Minibinder edits against a STAS domain-containing protein

The target is a STAS domain-containing protein from an Anaerolineales bacterium.

Target sequence: MPDETNSRVIWHDDGYIEMTFFGLQSAERLAELIAQAKDMAAAQEQHVNLLIDARRGRVGRDARSFSQMLSVGWVKNLRHVIILISADPLNTEGARESGLIISVLTAALRLRPIYESDETAARTLAASQ

Starting binder: GLTKEQYIELFAELVEEYFEDRGVDPEDTAFVVDLIRDNPDEIVRDPVLSRAFRVLRAERAAR

Computed backbone of the complex, before any changes:
């Protein structure tokens, strides 16, 4: 089964940052992924979107993981944060835990994460201006 | 200055107020409030969270 070592951050060909979680992210692994996403955003002069694919992975409920996710909100040129969650009703706990962590972004940092369970819709929005 | 206990309770209060104003699900709000209350030493020490605290406090004062 895929785990946190399979989690990744890439610059998607359609011009957005794609972060994919597998399994439960340790705070250390999450920090590495967040740093990579921040570096990618910093490399761009324009605003960029971030797609977080949380269908097969989640973040921890600890204070360090909370701080790491909240730090995404300090990325100055971040426009949309899209959270791709599982459509499988039997797999709602992982999606909910990721949503709970990211809800802080909405309130504290003036980002409004967008939840999508349809992969095509999520990727279309991530590719938009 | 605030004591650690005062800081934590004020931070939790600011989060609760701000999340409710933004329409955050009460269950999500409770989760974050509990995390703040349950981890006082980590919360007080963390520079990202200290910045969030100051932003929230300034926003309340500006209303």
């Amino acid at each position: 089964m895929p785990d946190e070592t399979n989690s990744r951050v890439i610059w998607h060909d359609d011009g957005y940052i794609e972060m994919t979680f597998f399994g439960l992210q340790s705070a250390e692994r999450l920090a590495e992924l967040i740093a990579q996403a921040k570096d990618m955003a910093a490399a761009q002069e324009q605003h960029v979107n971030l797609l977080i694919d949380a269908r097969r992975g989640r973040v921890g409920r600890d204070a360090r993981s909370f701080s790491q996710m909240l730090s995404v909100g300090w990325v100055k040129n971040l426009r949309h944060v899209i959270i791709l969650i599982s459509a499988d009703p039997l797999n709602t706990e992982g999606a909910r835990e990721s949503g709970l962590i990211i809800s802080v972004l909405t309130a504290a940092l003036r980002l409004r994460p967008i939840y999508e369970s349809d992969e095509t819709a999520a990727r279309t929005l991530a590719a938009s201006q | 200055g605030l004591t650690k206990e005062q800081y934590i309770e004020l931070f939790a209060e600011l989060v609760e107020e701000y999340f409710e104003d933004r329409g955050v699900d009460p269950e999500d709000t409770a989760f974050v409030v509990d995390l703040i209350r349950d981890n006082p030493d980590e919360i007080v020490r963390d520079p990202v969270l200290s910045r969030a605290f100051r932003v929230l406090r300034a926003e309340r004062a500006a209303r």

Every structure and outcome here is a computed prediction, not a measurement of binding.

What does R22G do, given that binder Arg22 in helix 1 only grazes target Ala107 and Arg110? It is predicted to diminish binding, and the starting design remains the incumbent. The model cannot place the variant reliably. Glycine may loosen the helix or sacrifice useful reach.

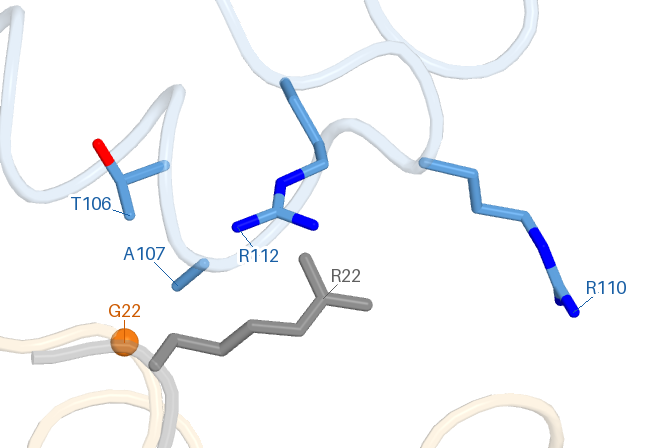
R22G near target Thr106, Ala107, Arg110 and Arg112, with the old side chain gray, the new one orange and target residues blue. Only one of the repeated predictions is pictured each time, with dashes for its possible hydrogen bonds; the text follows the consensus of the predictions, so the two can differ.

Binder Val48, in helix 4, rests against target Leu70 and Ser71, so how does V48L fare? Predicted binding is weaker, and valine stays. The docking becomes uncertain, perhaps because a longer side chain crowds this patch.

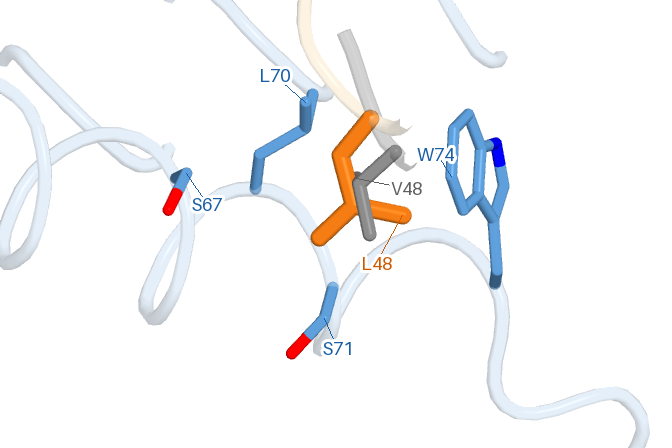
V48L with target Ser67, Leu70, Ser71 and Trp74.

What follows from E59D, which shortens a helix 4 glutamate that brushes target Arg110? Predicted binding is essentially unchanged, and the incumbent stands. Asp59 has no consistent target contact, suggesting that the original touch contributes little.

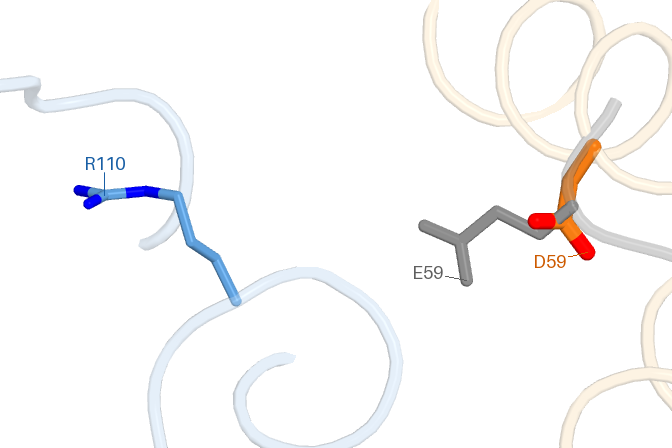
E59D with target Arg110.

How does R22Q+V48W compare, replacing both the arginine near target Ala107 and Arg110 and the valine on target Leu70 and Ser71? The pair is a predicted loss and is dropped. No dependable binding arrangement emerges. Bulk at position 48 would fit the leucine result, but either edit could be responsible.

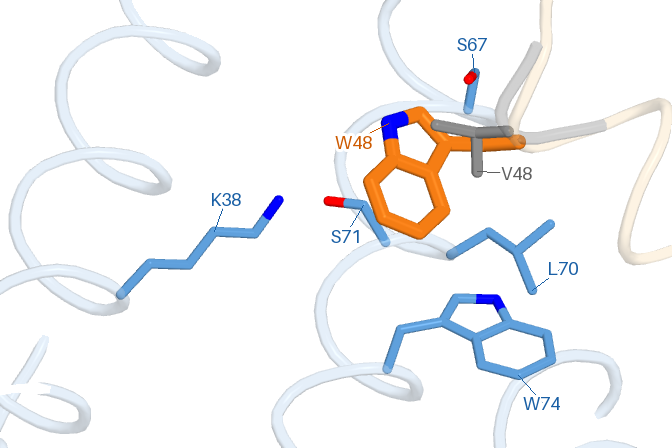
V48W with target Ser67, Leu70, Ser71 and Trp74.

Binder Val15, in helix 1, makes no lasting target contact, so what does V15F do? It is predicted to boost binding greatly, and the variant becomes the incumbent. Phe15 packs against target Phe66 and Ala108, although binder Phe31 loses target Ile101. The ring probably fills hydrophobic space that valine cannot reach.

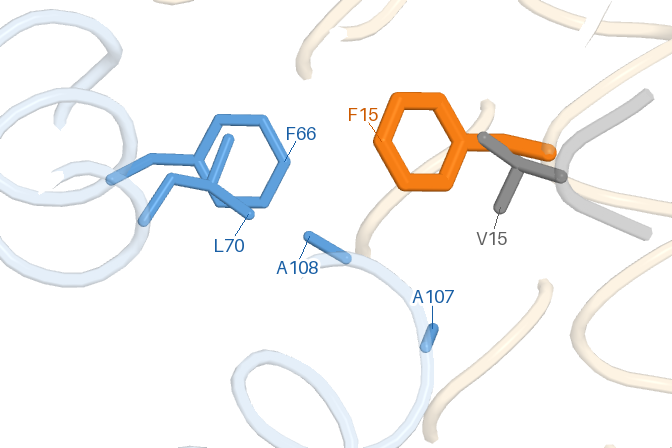
V15F with target Phe66, Leu70, Ala107 and Ala108.

In helix 2, binder Asp28 forms a salt bridge with target Arg96 and touches Leu100, while binder Leu35 lies on target Asp62, Ala63 and Phe66. What comes of D28Y+L35W? The variant is far less likely to bind, by the model, and is discarded. Its placement is unreliable. Removing the charge, crowding position 35 or both could explain this.

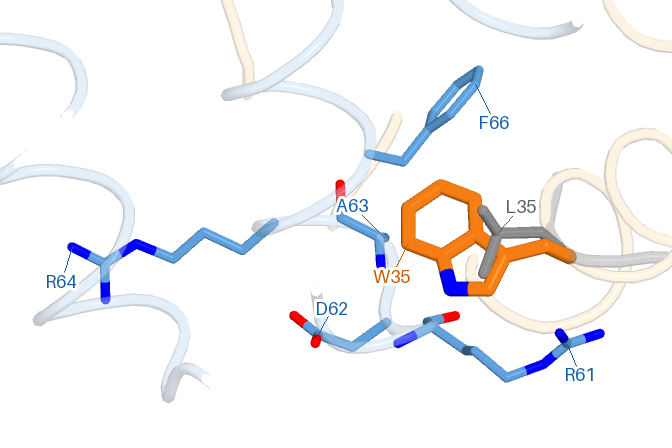
L35W with target Arg61, Asp62, Ala63, Arg64 and Phe66, the variant laid onto the earlier design's pose.

What about L35F alone, at that same contact with target Asp62, Ala63 and Phe66? This is a large predicted loss, so leucine stays. The model finds no convincing fit. Since phenylalanine is also hydrophobic, the site seems to select for shape.

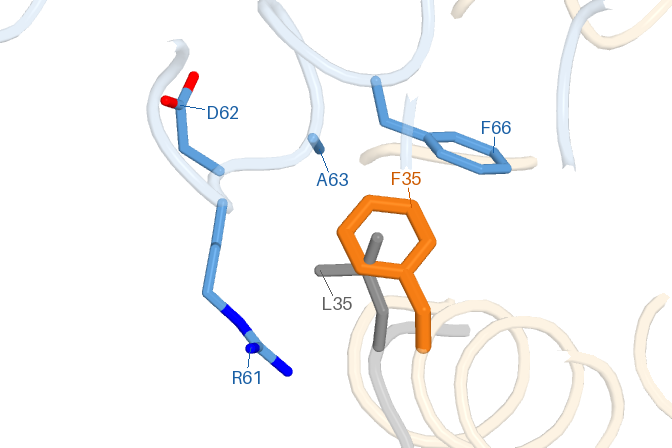
L35F with target Arg61, Asp62, Ala63 and Phe66.

Binder Asp46, in a loop, hydrogen-bonds to target Ser67, so what is the effect of D46N? Predicted binding is much weaker, and the incumbent holds. The complex is no longer well defined. Asparagine is similar in size but neutral, so the serine hydroxyl may need the stronger, charged acceptor.

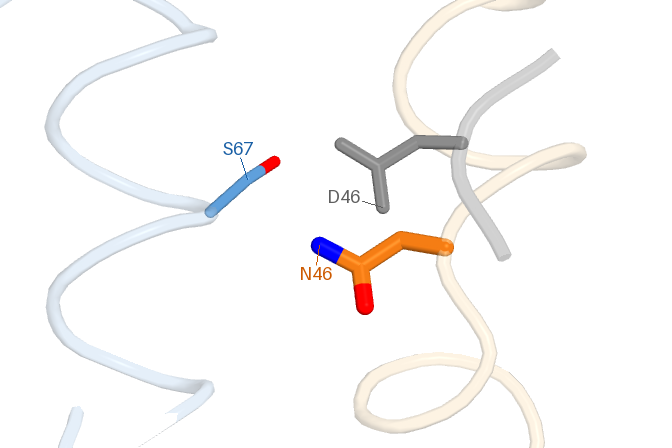
D46N with target Ser67.

How does V32L+L35Q fare, when binder Val32 touches target Phe66 and binder Leu35 covers target Asp62, Ala63 and Phe66? The pair is predicted to diminish binding sharply, and neither edit is kept. The variant docks without confidence. Added bulk at 32 or polarity at 35 could disturb packing around the target's ring, but the trial cannot separate them.

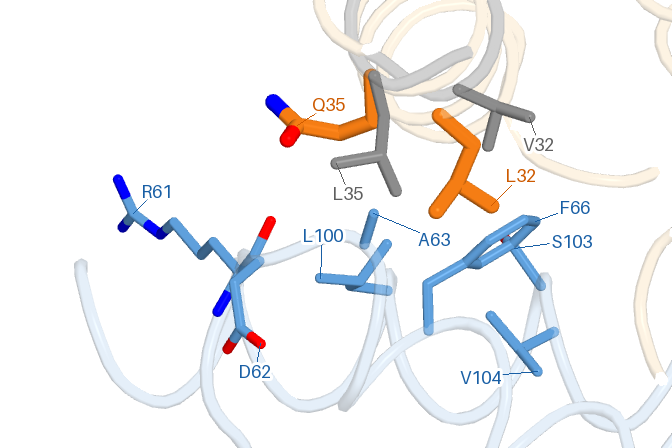
V32L+L35Q with target Arg61, Asp62, Ala63, Phe66, Leu100, Ser103 and Val104.

Binder Arg51, in helix 4, lies against target Trp74, so what does R51V bring? It brings a large predicted loss, and arginine stays. No reliable placement is found. Valine lacks the length and positive charge that can favor contact with an indole ring.

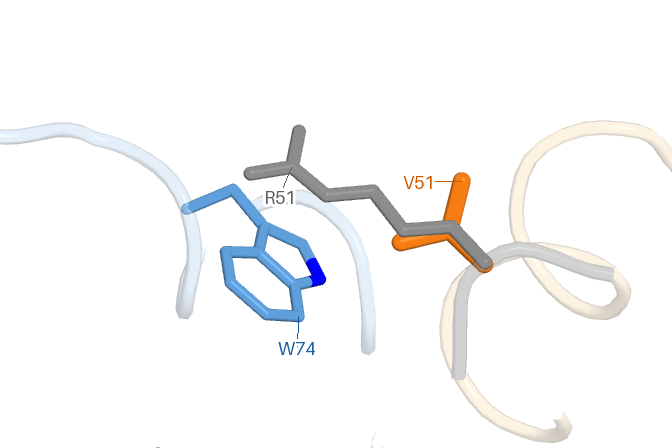
R51V with target Trp74.

How does R51H do in place of the arginine on target Trp74? Predicted binding is far weaker, and the edit is dropped. His51 still packs on the tryptophan, so contact alone appears insufficient. Histidine is mostly neutral and may miss a cation–π attraction.

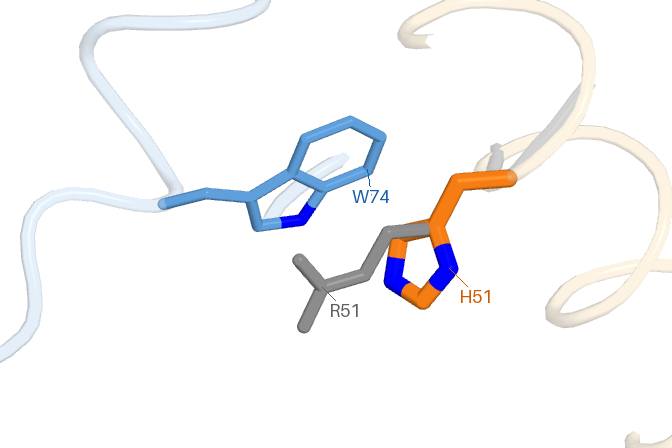
R51H with target Trp74.

Binder Tyr18 packs on target Ala107 and hydrogen-bonds to its backbone, while binder Phe31 meets target Arg61 and Leu100. What does Y18M+F31W change? Predicted binding stays about level, and the incumbent remains. Met18 keeps the packing without the hydrogen bond, Trp31 keeps both partners, and binder Asp28 loses target Leu100. The edits may each be neutral or may offset one another.

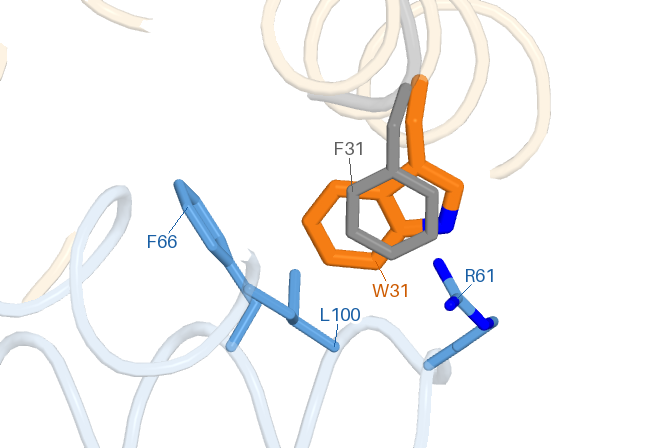
F31W with target Arg61, Phe66 and Leu100.

What happens when R51W replaces the arginine beside target Trp74 with another tryptophan? The variant is much less likely to bind, by the model, and is set aside. Its position on the target is uncertain. With valine, histidine and tryptophan all faring poorly, arginine's charge and flexible reach seem to matter together.

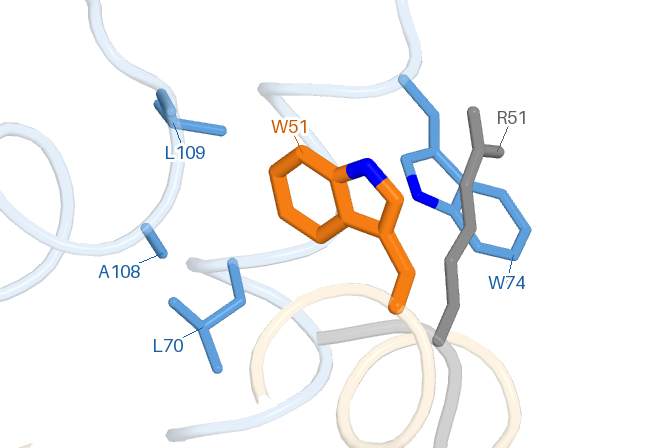
R51W with target Leu70, Trp74, Ala108 and Leu109.

Binder Phe15 sits against target Phe66 and Ala108, so how does F15I compare? It is a predicted loss, and phenylalanine stays. Ile15 makes no persistent target contact, and binder Tyr18 loses its packing and hydrogen bond with target Ala107. Like valine, isoleucine is probably too short.

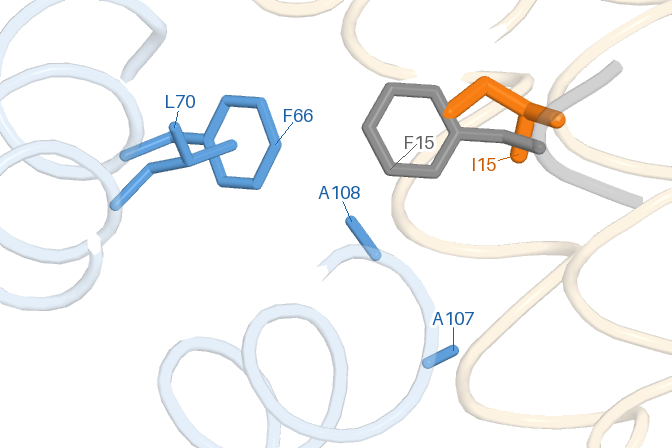
F15I with target Phe66, Leu70, Ala107 and Ala108.

What does F15S+I43T do, replacing the ring on target Phe66 and Ala108 and a helix 3 isoleucine that skims target Ala63? Predicted binding is weaker, so the incumbent stands. Neither new residue holds a target contact. Losing the ring fits the earlier results, though I43T may contribute.

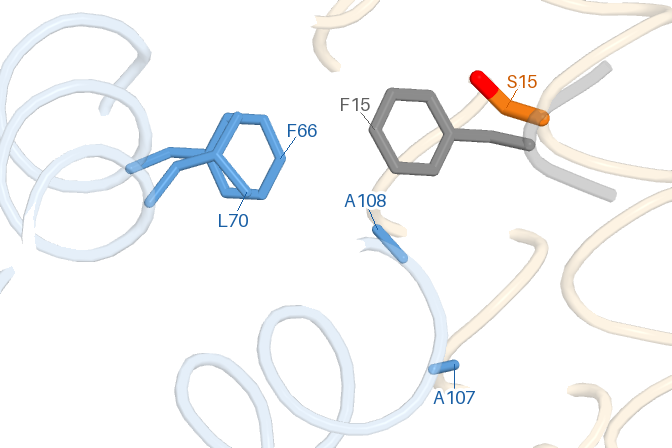
F15S with target Phe66, Leu70, Ala107 and Ala108.

In the incumbent, binder Arg22 sits near the like charge of target Arg110, so what follows from R22A? It is predicted to diminish binding greatly and is not kept. Ala22 only brushes target Thr106 and Ala107. The contacts do not explain the loss, but alanine suits helices, so helix loosening is unlikely to account for every result here.

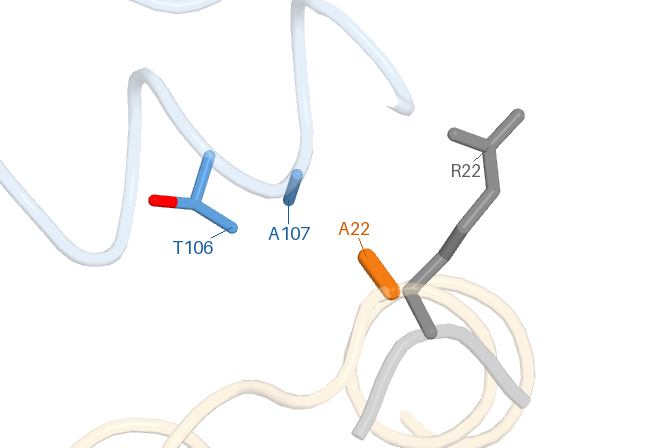
R22A with target Thr106 and Ala107, the old binder laid onto the new pose.

Binder Phe19 packs on target Val104 and Ala107, and binder Phe31 on target Arg61 and Leu100. How does F19I+F31W fare? The pair is a predicted gain, and both edits enter the incumbent. The binder shifts, leaving Ile19 without a stable contact and Trp31 on target Arg61. Binder Ala52 gains target Leu70, while binder Phe15 loses target Phe66 and binder Asn39 loses target Ala63. These contacts offer no clear explanation, and neither edit earns the credit alone.

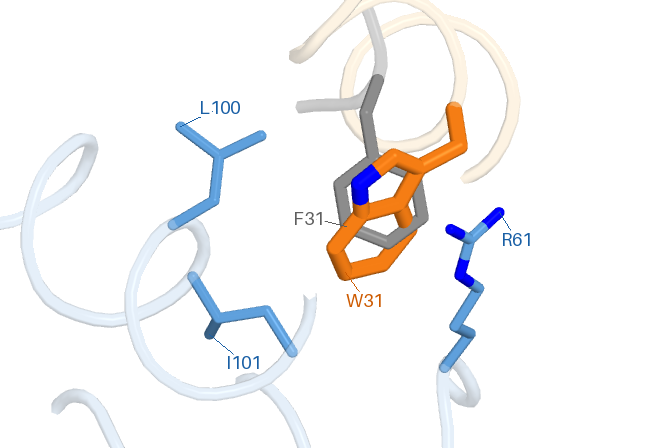
F31W with target Arg61, Leu100 and Ile101.

Binder Leu56, in helix 4, has no regular target contact, so what does L56Y do? Predicted binding is stronger, and the variant becomes the incumbent. Tyr56 only grazes target Leu70, Ala107 and Ala108, but the binder shifts again. Binder Ile19 reaches target Ala107, binder Trp31 meets target Val104, and binder Arg22 hydrogen-bonds to the backbone of target Leu109. The binder's Asp28 salt bridge to target Arg96 and its Ala52 contact with target Leu70 disappear. The benefit probably comes from reseating the interface.

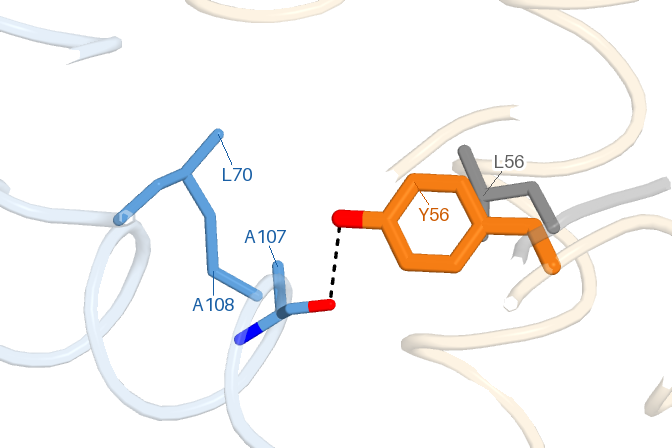
L56Y with target Leu70, Ala107 and Ala108.

The best design overall carries V15F+F19I+F31W+L56Y. It is far more likely to bind than the starting design, by the model, and its interface is predicted with confidence.

Final binder: GLTKEQYIELFAELFEEYIEDRGVDPEDTAWVVDLIRDNPDEIVRDPVLSRAFRVYRAERAAR

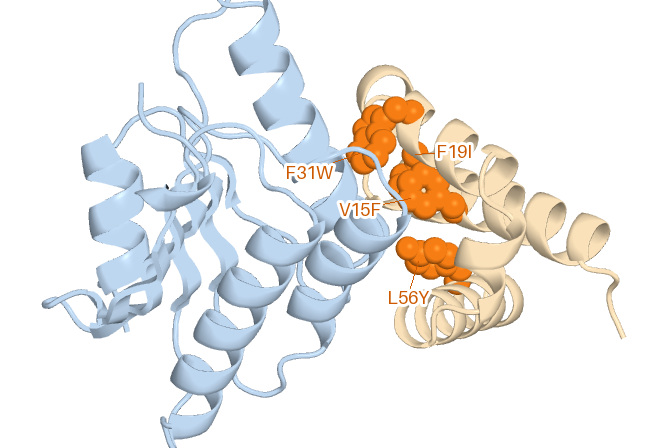
The whole final complex, with the target pale blue, the binder pale orange and side chains that differ from the start as orange spheres.

The predictions favor close hydrophobic packing around target Phe66, supplied by binder Phe15, Val32, Leu35 and Leu49. Position 15 does best with an aromatic ring, position 35 with leucine, and position 48, against target Ser67, Leu70 and Ser71, with compact valine. Tyrosine is favored at 56, while Ile19 and Trp31 are supported only as a pair.

Around that core, the predictions favor aspartate at binder position 46 for target Ser67 and arginine at 51 for target Trp74. They also favor arginine at 22, which in the final model hydrogen-bonds to the backbone of target Thr106 and Leu109 despite the nearby positive charge of target Arg112. They argue against smaller side chains at 15, aromatic rings at 35, extra bulk at 48, a neutral amide at 46 and replacing either arginine.